A helical binder for this target faces a mostly greasy surface with a few polar interruptions. Aromatic and aliphatic side chains line its helices, while serines, an asparagine and a loop glutamate offer hydrogen bonds or charge. The chemical problem is to cover the greasy parts closely without stranding the polar ones. The target is a DUF4234 domain-containing protein from the bacterium Deefgea. Every structure and every effect on binding described here is computed; none has been measured.

Target sequence: MDRKEIITLMKSQSTWRLYFFSMFSLGIYTAYYIQQQSQKLAQIPNMPPISSNFINSTIAAYGLGAAFTVASFFVPPEHTINLTSTAFALISNVMALLWAFQMRQRLNTRLELSPKYADWFHGGWTFLFTALYINYKINQLHADQDLGIAS

Starting binder, 63 residues: DSEAFFLYLFYYAKQYILVKRYFKLAKKYAKEGSEETKEEMKETLREMAITKKLHFAAGFAML

A model of the two together, with the target as the first chain:
């Protein structure tokens, strides 16, 4: 499976659409994106898959976080549900960060990307923007291959 | 917008600090059972609720 086929497989959606739906779904759309992109990664030959236990745990953290956040809107602010919702939101963000670095490592290695060139997945942007940066970079690589810049 | 992004990170960090503070107070309450400690725990939860709303508002400001 060559570089063009991998980038075309990993191409999903505009980064703005991903962010918008994530905000309005209380993060659940991000968990869906993580699951779908991890499933695509598993179709690539000689690519280490992301653990199913990690993916399922990420979905559970996002789902519980969203459920408790909704529940927190119906209780007084001193209710312990506010602790539970806050804790799962923090956990889910850490898991998205870990996912983004796993994606960065796998794509940089498999596509033989180098920090010498612009097509490399940057660690700092991965830390700040997690799944949004991963999606943005895949879109950039997809657009560049249509123009022949990265080939 | 860089101001909205800074506020997003700030309120995210504050949520972490408030969770740590709540667990410290919960340990103290388990030892002593004082009403003063219980009231401090409730105030911490109120601050979490406010901070969570501000975190969401900063996220929407980034749209």
């Amino acid at each position: 499976m060559d570089r063009k086929e991998i980038i075309t497989l990993m191409k999903s959606q505009s980064t703005w659409r991903l962010y918008f739906f994530s905000m309005f779904s209380l993060g659940i759309y991000t968990a869906y994106y993580i699951q779908q992109q991890s499933q695509k990664l598993a179709q690539i030959p000689n690519m280490p898959p992301i653990s199913s236990n990690f993916i399922n745990s990420t979905i559970a953290a996002y789902g519980l976080g969203a459920a408790f956040t909704v529940a927190s809107f119906f209780v007084p602010p001193e209710h312990t549900i506010n602790l539970t919702s806050t804790a799962f939101a923090l956990i889910s963000n850490v898991m998205a960060l870990l996912w983004a670095f796993q994606m960065r490592q796998r794509l940089n290695t498999r596509l033989e990307l180098s920090p010498k060139y612009a097509d490399w997945f940057h660690g700092g942007w991965t830390f700040l923007f997690t799944a949004l940066y991963i999606n943005y970079k895949i879109n950039q690589l997809h657009a560049d291959q249509d123009l022949g810049i990265a080939s | 917008d860089s101001e909205a992004f800074f506020l997003y990170l700030f309120y995210y960090a504050k949520q972490y600090i408030l969770v740590k503070r709540y667990f410290k107070l919960a340990k103290k309450y388990a030892k002593e059972g004082s009403e003063e400690t219980k009231e401090e725990m409730k105030e911490t939860l109120r601050e979490m609720a406010i901070t969570k709303k501000l975190h969401f508002a900063a996220g929407f400001a980034m749209l």

The binder lays two helices on the target. In the starting model, F5 at one end of helix 1 meets target L128 and F129, Y12 reaches L90 and N93, and V19 lies over L83 and T86. On helix 2, R46 forms a salt bridge with target E78, K52 hydrogen-bonds to S72 and S85, and F56, F60 and L63 cover the aromatic patch around Y19, F20, M23 and F24. This design is the first current lead, and each trial alters whichever design then leads.

Trial 1 makes the replacement M48I. Binder M48, on helix 2, rests against target L83. The change is predicted to leave the stability of the complex about the same, so M48 stays. I48 touches target T86 instead of L83, and neighbouring A49 picks up N82. One greasy side chain stands in for another of similar size, which probably explains the small effect.

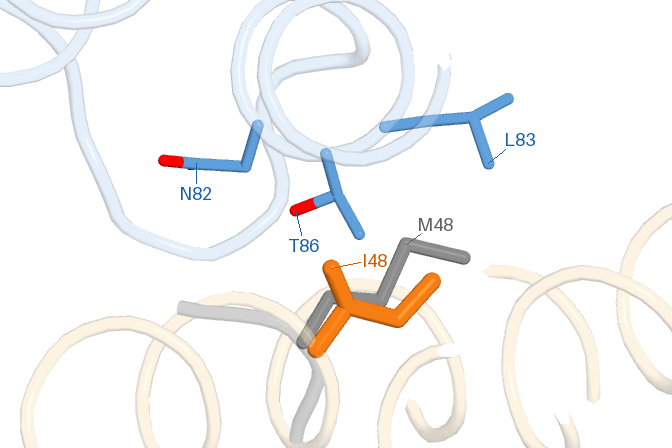
M48I on binder helix 2, with the old side chain in gray, the new one in orange and target residues N82, L83 and T86 in blue. Only one of the repeated predictions is pictured each time, with dashes for its possible hydrogen bonds; the description keeps to bonds found in a majority of the models.

Trial 2 combines Y12I + L63N. Binder Y12 hydrogen-bonds to the backbone of target L90 and packs against L90 and N93; L63, at the chain's end, covers target Y19 and F20. Together the replacements are predicted to destabilize the complex, and the lead is kept. The model settles neither new side chain. Polar asparagine is probably a poor match for the two aromatic rings, but the trial cannot separate its effect from that of I12.

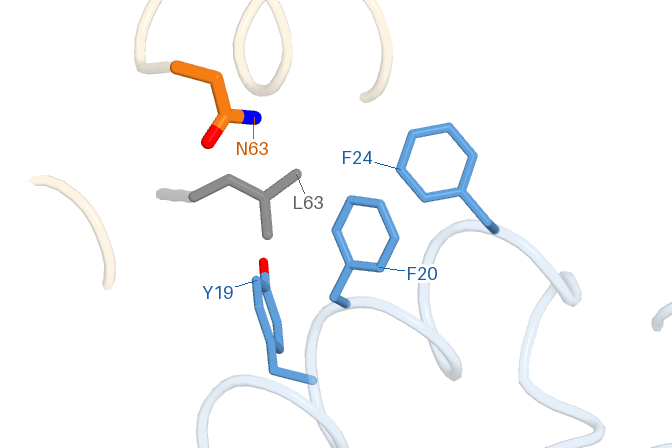
L63N laid onto the earlier design's pose, beside target residues Y19, F20 and F24.

Trial 3 combines V19L + K52E. Binder V19 packs on target L83 and T86, while the K52 side chain hydrogen-bonds to S72 and S85. The pair is predicted to destabilize the complex strongly, so neither change is kept. Neither new side chain has a reliable position. Reversing the charge at 52 may matter, though serine can hydrogen-bond with either lysine or glutamate, and the share due to L19 is unknown.

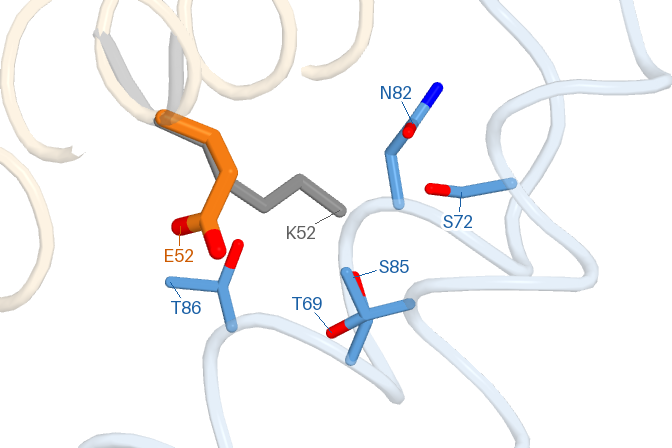
K52E laid onto the earlier design's pose, near target residues T69, S72, N82, S85 and T86.

Trial 4 makes the single replacement F56L. Binder F56, on helix 2, packs against target M23 and L26. Leucine here is predicted to stabilize the complex strongly, and F56L enters the current lead. L56 makes only light contact with M23, L26, T69 and F73, while Y12 gains a hydrogen bond to N93 and K53 reaches F73. A smaller greasy side chain probably fits this spot with less crowding.

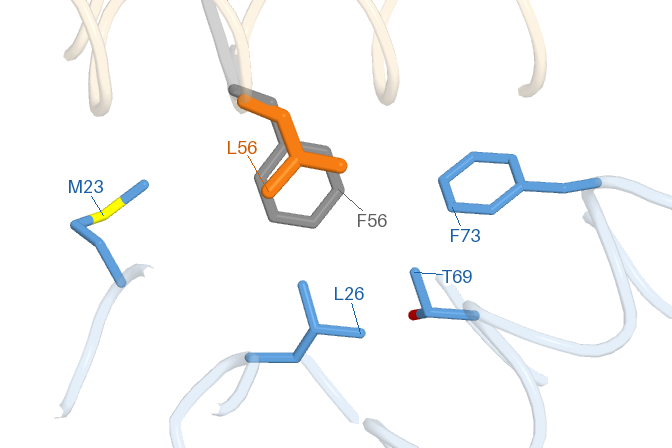
F56L on binder helix 2, with target residues M23, L26, T69 and F73.

Trial 5 combines Y16R + K42R. In the lead, binder Y16 only grazes target L90, and K42 only grazes E78. The double change is predicted to be strongly destabilizing, and both residues revert. Neither arginine is placed with confidence. Since K42R preserves the positive charge, the likelier problem is R16, which brings a charge towards greasy L90.

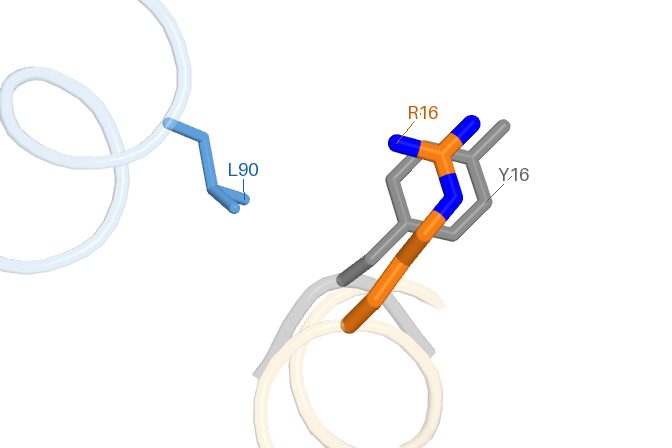
Y16R on binder helix 1, facing target residue L90.

Trial 6 combines R46Y + M48T. Binder R46 lies along target P77 and E78, and M48 covers L83. This pairing, too, is predicted to destabilize the complex strongly, and the lead stands. Y46 keeps P77 but loses E78, T48 touches T86 rather than L83, and the hydrogen bond from Y12 to N93 disappears. Losing the positive charge beside acidic E78 is a likely cost, though M48T may share the blame.

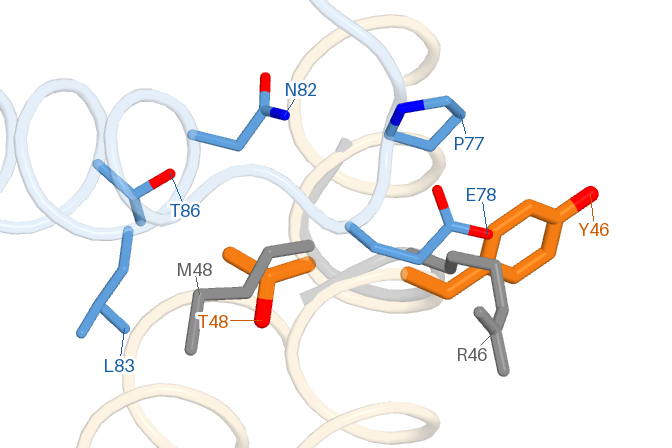
R46Y and M48T on binder helix 2, with target residues P77, E78, N82, L83 and T86.

Trial 7 makes the replacement M62W. Binder M62, near the end of helix 2, packs on target Y19. Tryptophan is predicted to destabilize the complex, so methionine remains. W62 still meets Y19 and adds F129 and L132, but Y12 loses its hydrogen bond to N93. Extra contact evidently does not guarantee a better prediction; the cost of fitting so large a side chain is one possible reason.

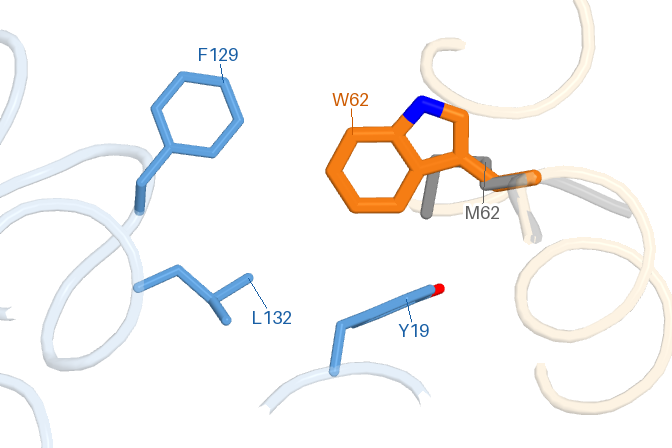
M62W near the end of binder helix 2, with target residues Y19, F129 and L132.

Trial 8 makes the replacement L45A. Binder L45, on helix 2, packs against target E78, T80 and L83. Cutting it back to alanine is predicted to destabilize the complex strongly, and L45 is retained. A45 has no dependable contacts in the model. Alanine is probably too small to fill the space that leucine occupies.

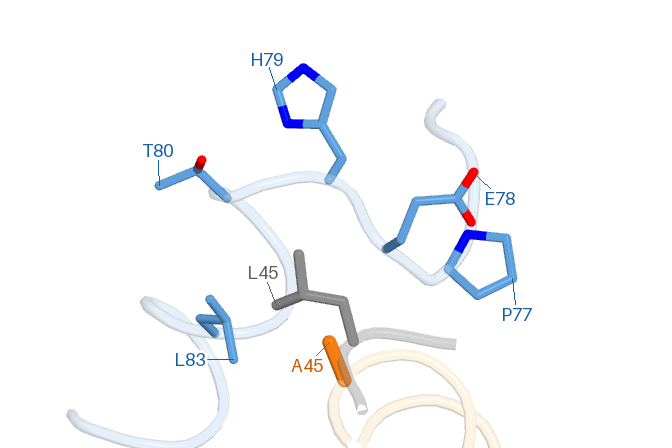
L45A on binder helix 2, with target residues P77, E78, H79, T80 and L83.

Trial 9 combines Y16F + L56F. Binder Y16 brushes target L90, and L56 lightly touches M23, L26, T69 and F73. The two together are predicted to destabilize the complex, and the lead does not change. F16 packs on L90 and V94, but F56 meets only L26, and the contacts from Y12 to N93 and from K53 to F73 are lost. Restoring the bulky ring at 56 is a plausible cause, in keeping with trial 4, though F16 changes at the same time.

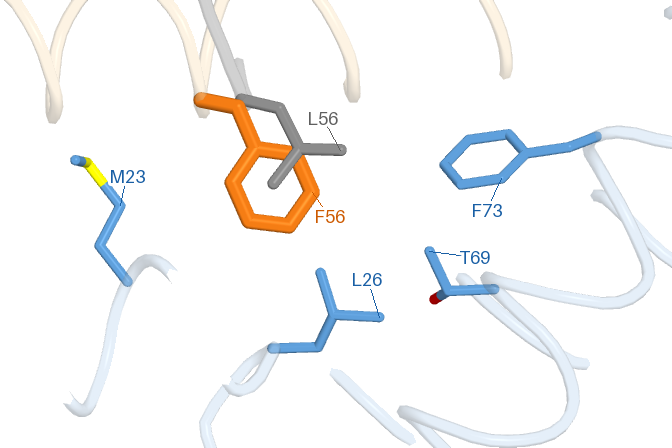
L56F on binder helix 2, with target residues M23, L26, T69 and F73.

Trial 10 combines Y16M + L56K, at the same two binder positions and so against the same target residues. The prediction is strong destabilization, and both replacements are dropped. Neither side chain takes a settled position. A charged lysine is probably ill suited to the greasy surroundings of M23, L26 and F73, but M16 may contribute.

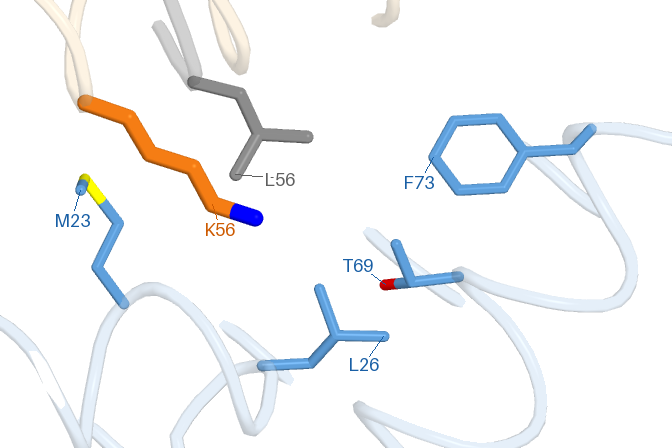
L56K on binder helix 2, with target residues M23, L26, T69 and F73.

Trial 11 combines R46A + F60A. Binder R46 packs on target P77 and E78, and F60 covers M23 and F24. Trimming both is predicted to destabilize the complex strongly, leaving the lead intact. The model places neither alanine against the target with confidence. One change removes a charge and the other an aromatic ring, so both may hurt, in proportions this trial cannot divide.

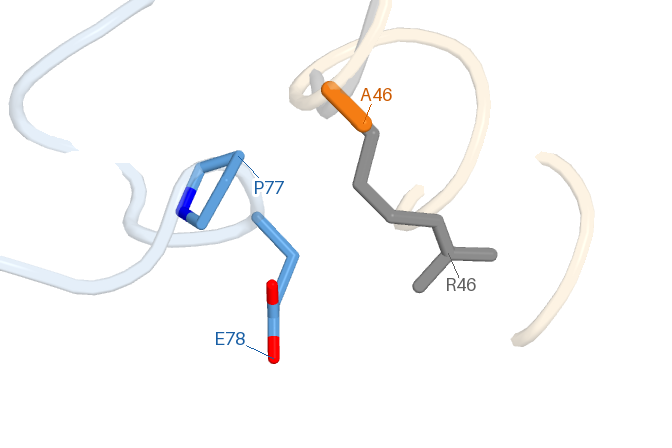
R46A on binder helix 2, beside target residues P77 and E78.

Trial 12 combines Y22W + G59W. Binder Y22 packs on target L83, and the backbone of G59 hydrogen-bonds to target Y19. The complex is predicted to be strongly destabilized, and the lead holds. Neither tryptophan has a trustworthy pose. At 59 a very large side chain replaces none at all, so crowding is a reasonable suspicion, with the effect of W22 unresolved.

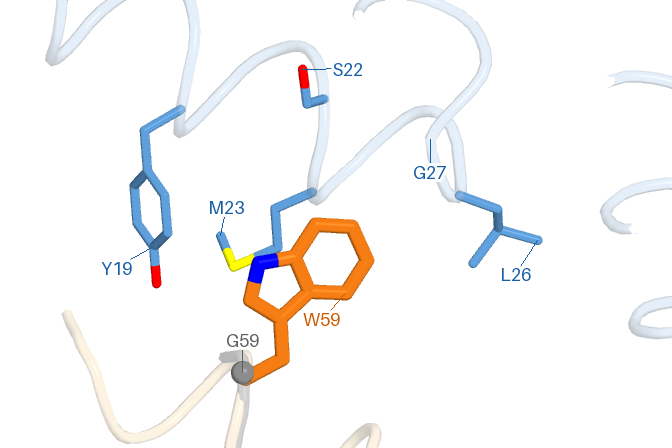
G59W on binder helix 2, near target residues Y19, S22, M23, L26 and G27.

Trial 13 combines L9F + L45I. Binder L9, on helix 1, has no steady contact with the target, while L45 packs on E78, T80 and L83. The pair is predicted to stabilize the complex, and both replacements join the current lead. F9 now packs on target L128; I45 keeps E78 and T80 but gives up L83, and Y12 loses its hydrogen bond to N93. The added greasy contact from F9 may account for the gain, though I45 is not tested alone.

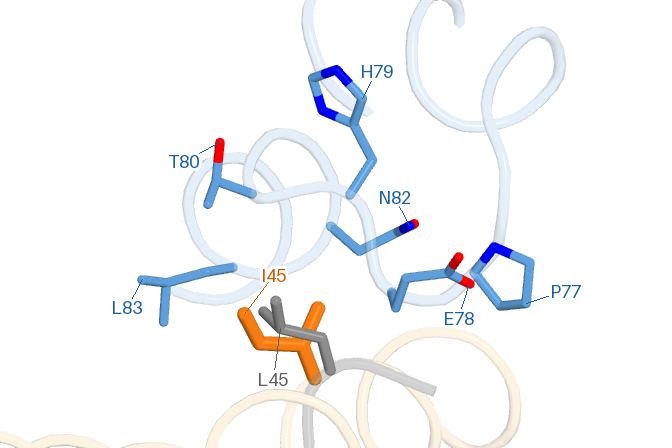
L45I on binder helix 2, with target residues P77, E78, H79, T80, N82 and L83.

Trial 14 combines Y16L + I45K. Binder Y16 grazes target L90, and I45 packs on E78 and T80. The outcome is a strongly destabilized complex, by prediction, and neither change is kept. Yet L16 packs on L90, and K45 hydrogen-bonds to the backbone of E78 while touching E78 and L83. Losses elsewhere, from Y12 to N93 and V19 to T86, look modest, so the contacts do not explain the size of the setback.

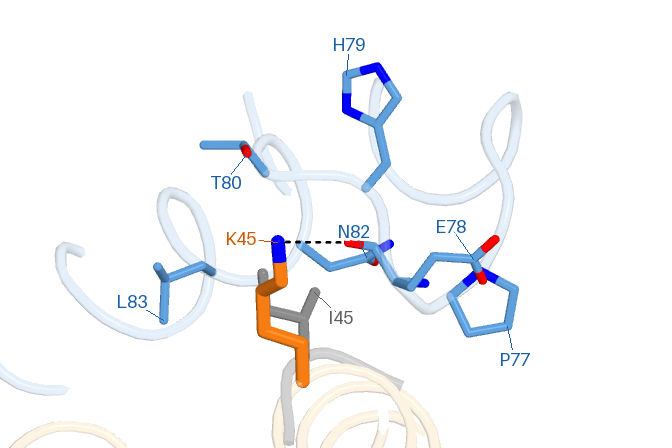
I45K on binder helix 2, with target residues P77, E78, H79, T80, N82 and L83.

Trial 15 combines F5W + I45Y. Binder F5 packs on target F129, and I45 on E78 and T80. Again the complex is predicted to be strongly destabilized, and the lead is unchanged. Neither larger ring is modelled in a definite place. Both replacements add bulk, which may be more than these sites accommodate, but the two effects cannot be told apart.

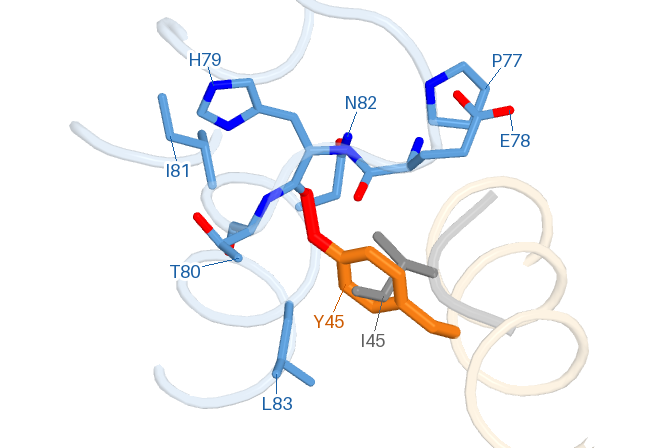
I45Y on binder helix 2, with target residues P77, E78, H79, T80, I81, N82 and L83.

Trial 16 combines Y12L + K42R. Binder Y12 packs on target L90 and N93, and K42 grazes E78. The two are predicted to stabilize the complex, and both enter the current lead. L12 still touches N93, R42 still only grazes E78, and Y16 now hydrogen-bonds to N93 and to the backbone of L90. The smaller leucine may leave Y16 freer to make these bonds, though K42R is not separated out.

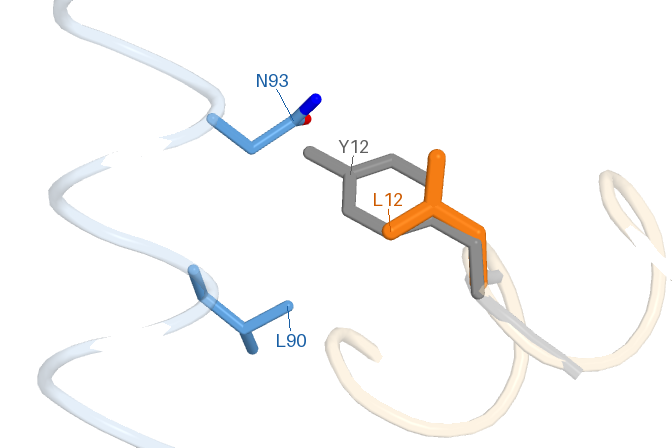
Y12L on binder helix 1, with target residues L90 and N93.

Trial 17 combines L12F + G59A. Binder L12 packs on target N93, and the backbone of G59 hydrogen-bonds to Y19. Together they are predicted to destabilize the complex strongly, so the lead keeps L12 and G59. F12 packs on L90 and N93, and A59 keeps its backbone bond and touches M23, but Y16 loses both hydrogen bonds. Bulk at 12 may disturb Y16; any cost of A59 remains hidden.

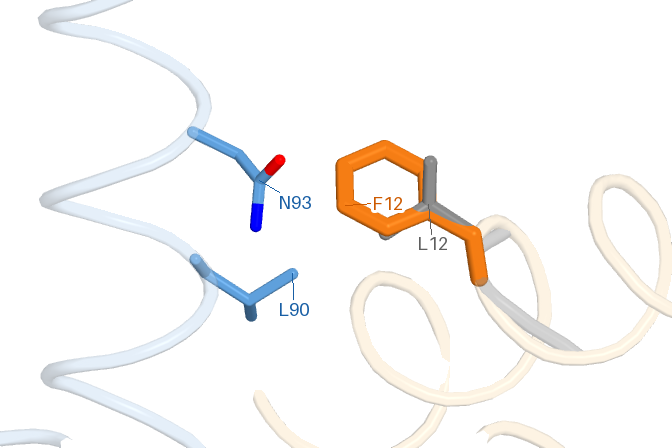
L12F on binder helix 1, with target residues L90 and N93.

Trial 18 makes the replacement A49E. Binder A49, on helix 2, packs on target P77 and N82. Glutamate is predicted to destabilize the complex, and alanine stays. E49 touches the same two residues, so the contacts alone do not explain the loss. A new negative charge near P77, whose chain neighbour is acidic E78, is a possible reason.

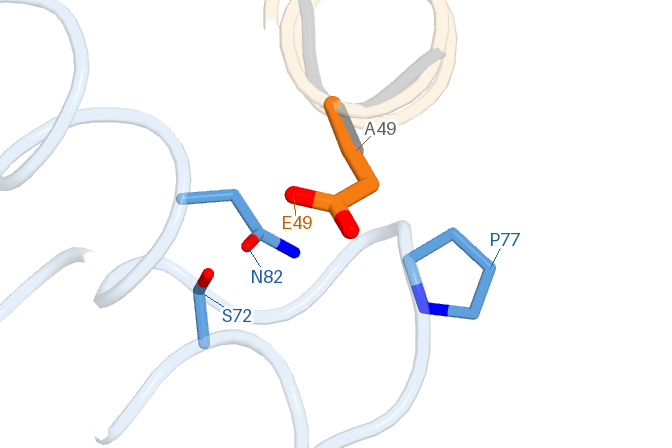
A49E on binder helix 2, with target residues S72, P77 and N82.

The best design overall is the lead from trial 16, which carries L9F, Y12L, K42R, L45I and F56L and is predicted to bind far better than the starting binder.

Final binder: DSEAFFLYFFYLAKQYILVKRYFKLAKKYAKEGSEETKEEMRETIREMAITKKLHLAAGFAML

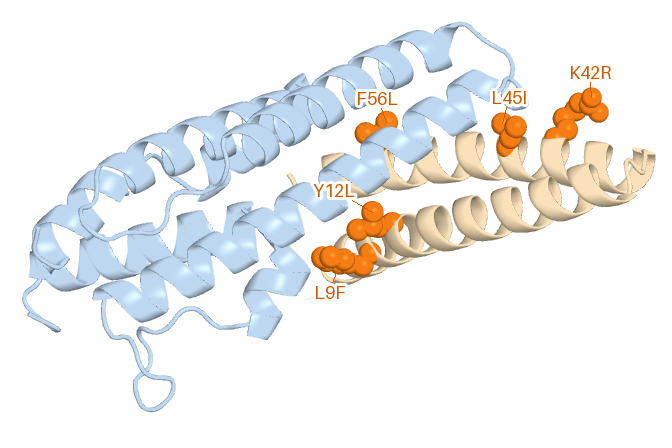
The whole final complex, with the target in pale blue, the binder in pale orange and the side chains that differ from the start shown as orange spheres.

What this target wants, as far as the predictions show, is a greasy binder face of carefully judged size, with polar groups at a few points. The clearest evidence comes from single replacements. Position 56 favors leucine over phenylalanine near target M23 and L26, and position 45 needs more than alanine beside E78, T80 and L83. There leucine and isoleucine both appear in leading designs, while lysine and tyrosine fare badly in combinations. Position 48 accepts methionine or isoleucine, 49 favors small, uncharged alanine over glutamate, and 62 favors methionine over tryptophan.

Other lessons rest on paired changes and are less certain. The predictions favor phenylalanine at 9 against L128, leucine at 12 beside N93, and tyrosine at 16, where it can hydrogen-bond to N93 and the backbone of L90. They also favor keeping arginine at 46 for E78, lysine at 52 for S72 and S85, glycine at 59, phenylalanine at 60 and leucine at 63. What to avoid is charge against the greasy patches, oversized rings where space seems tight, and the assumption that more contacts mean stronger predicted binding.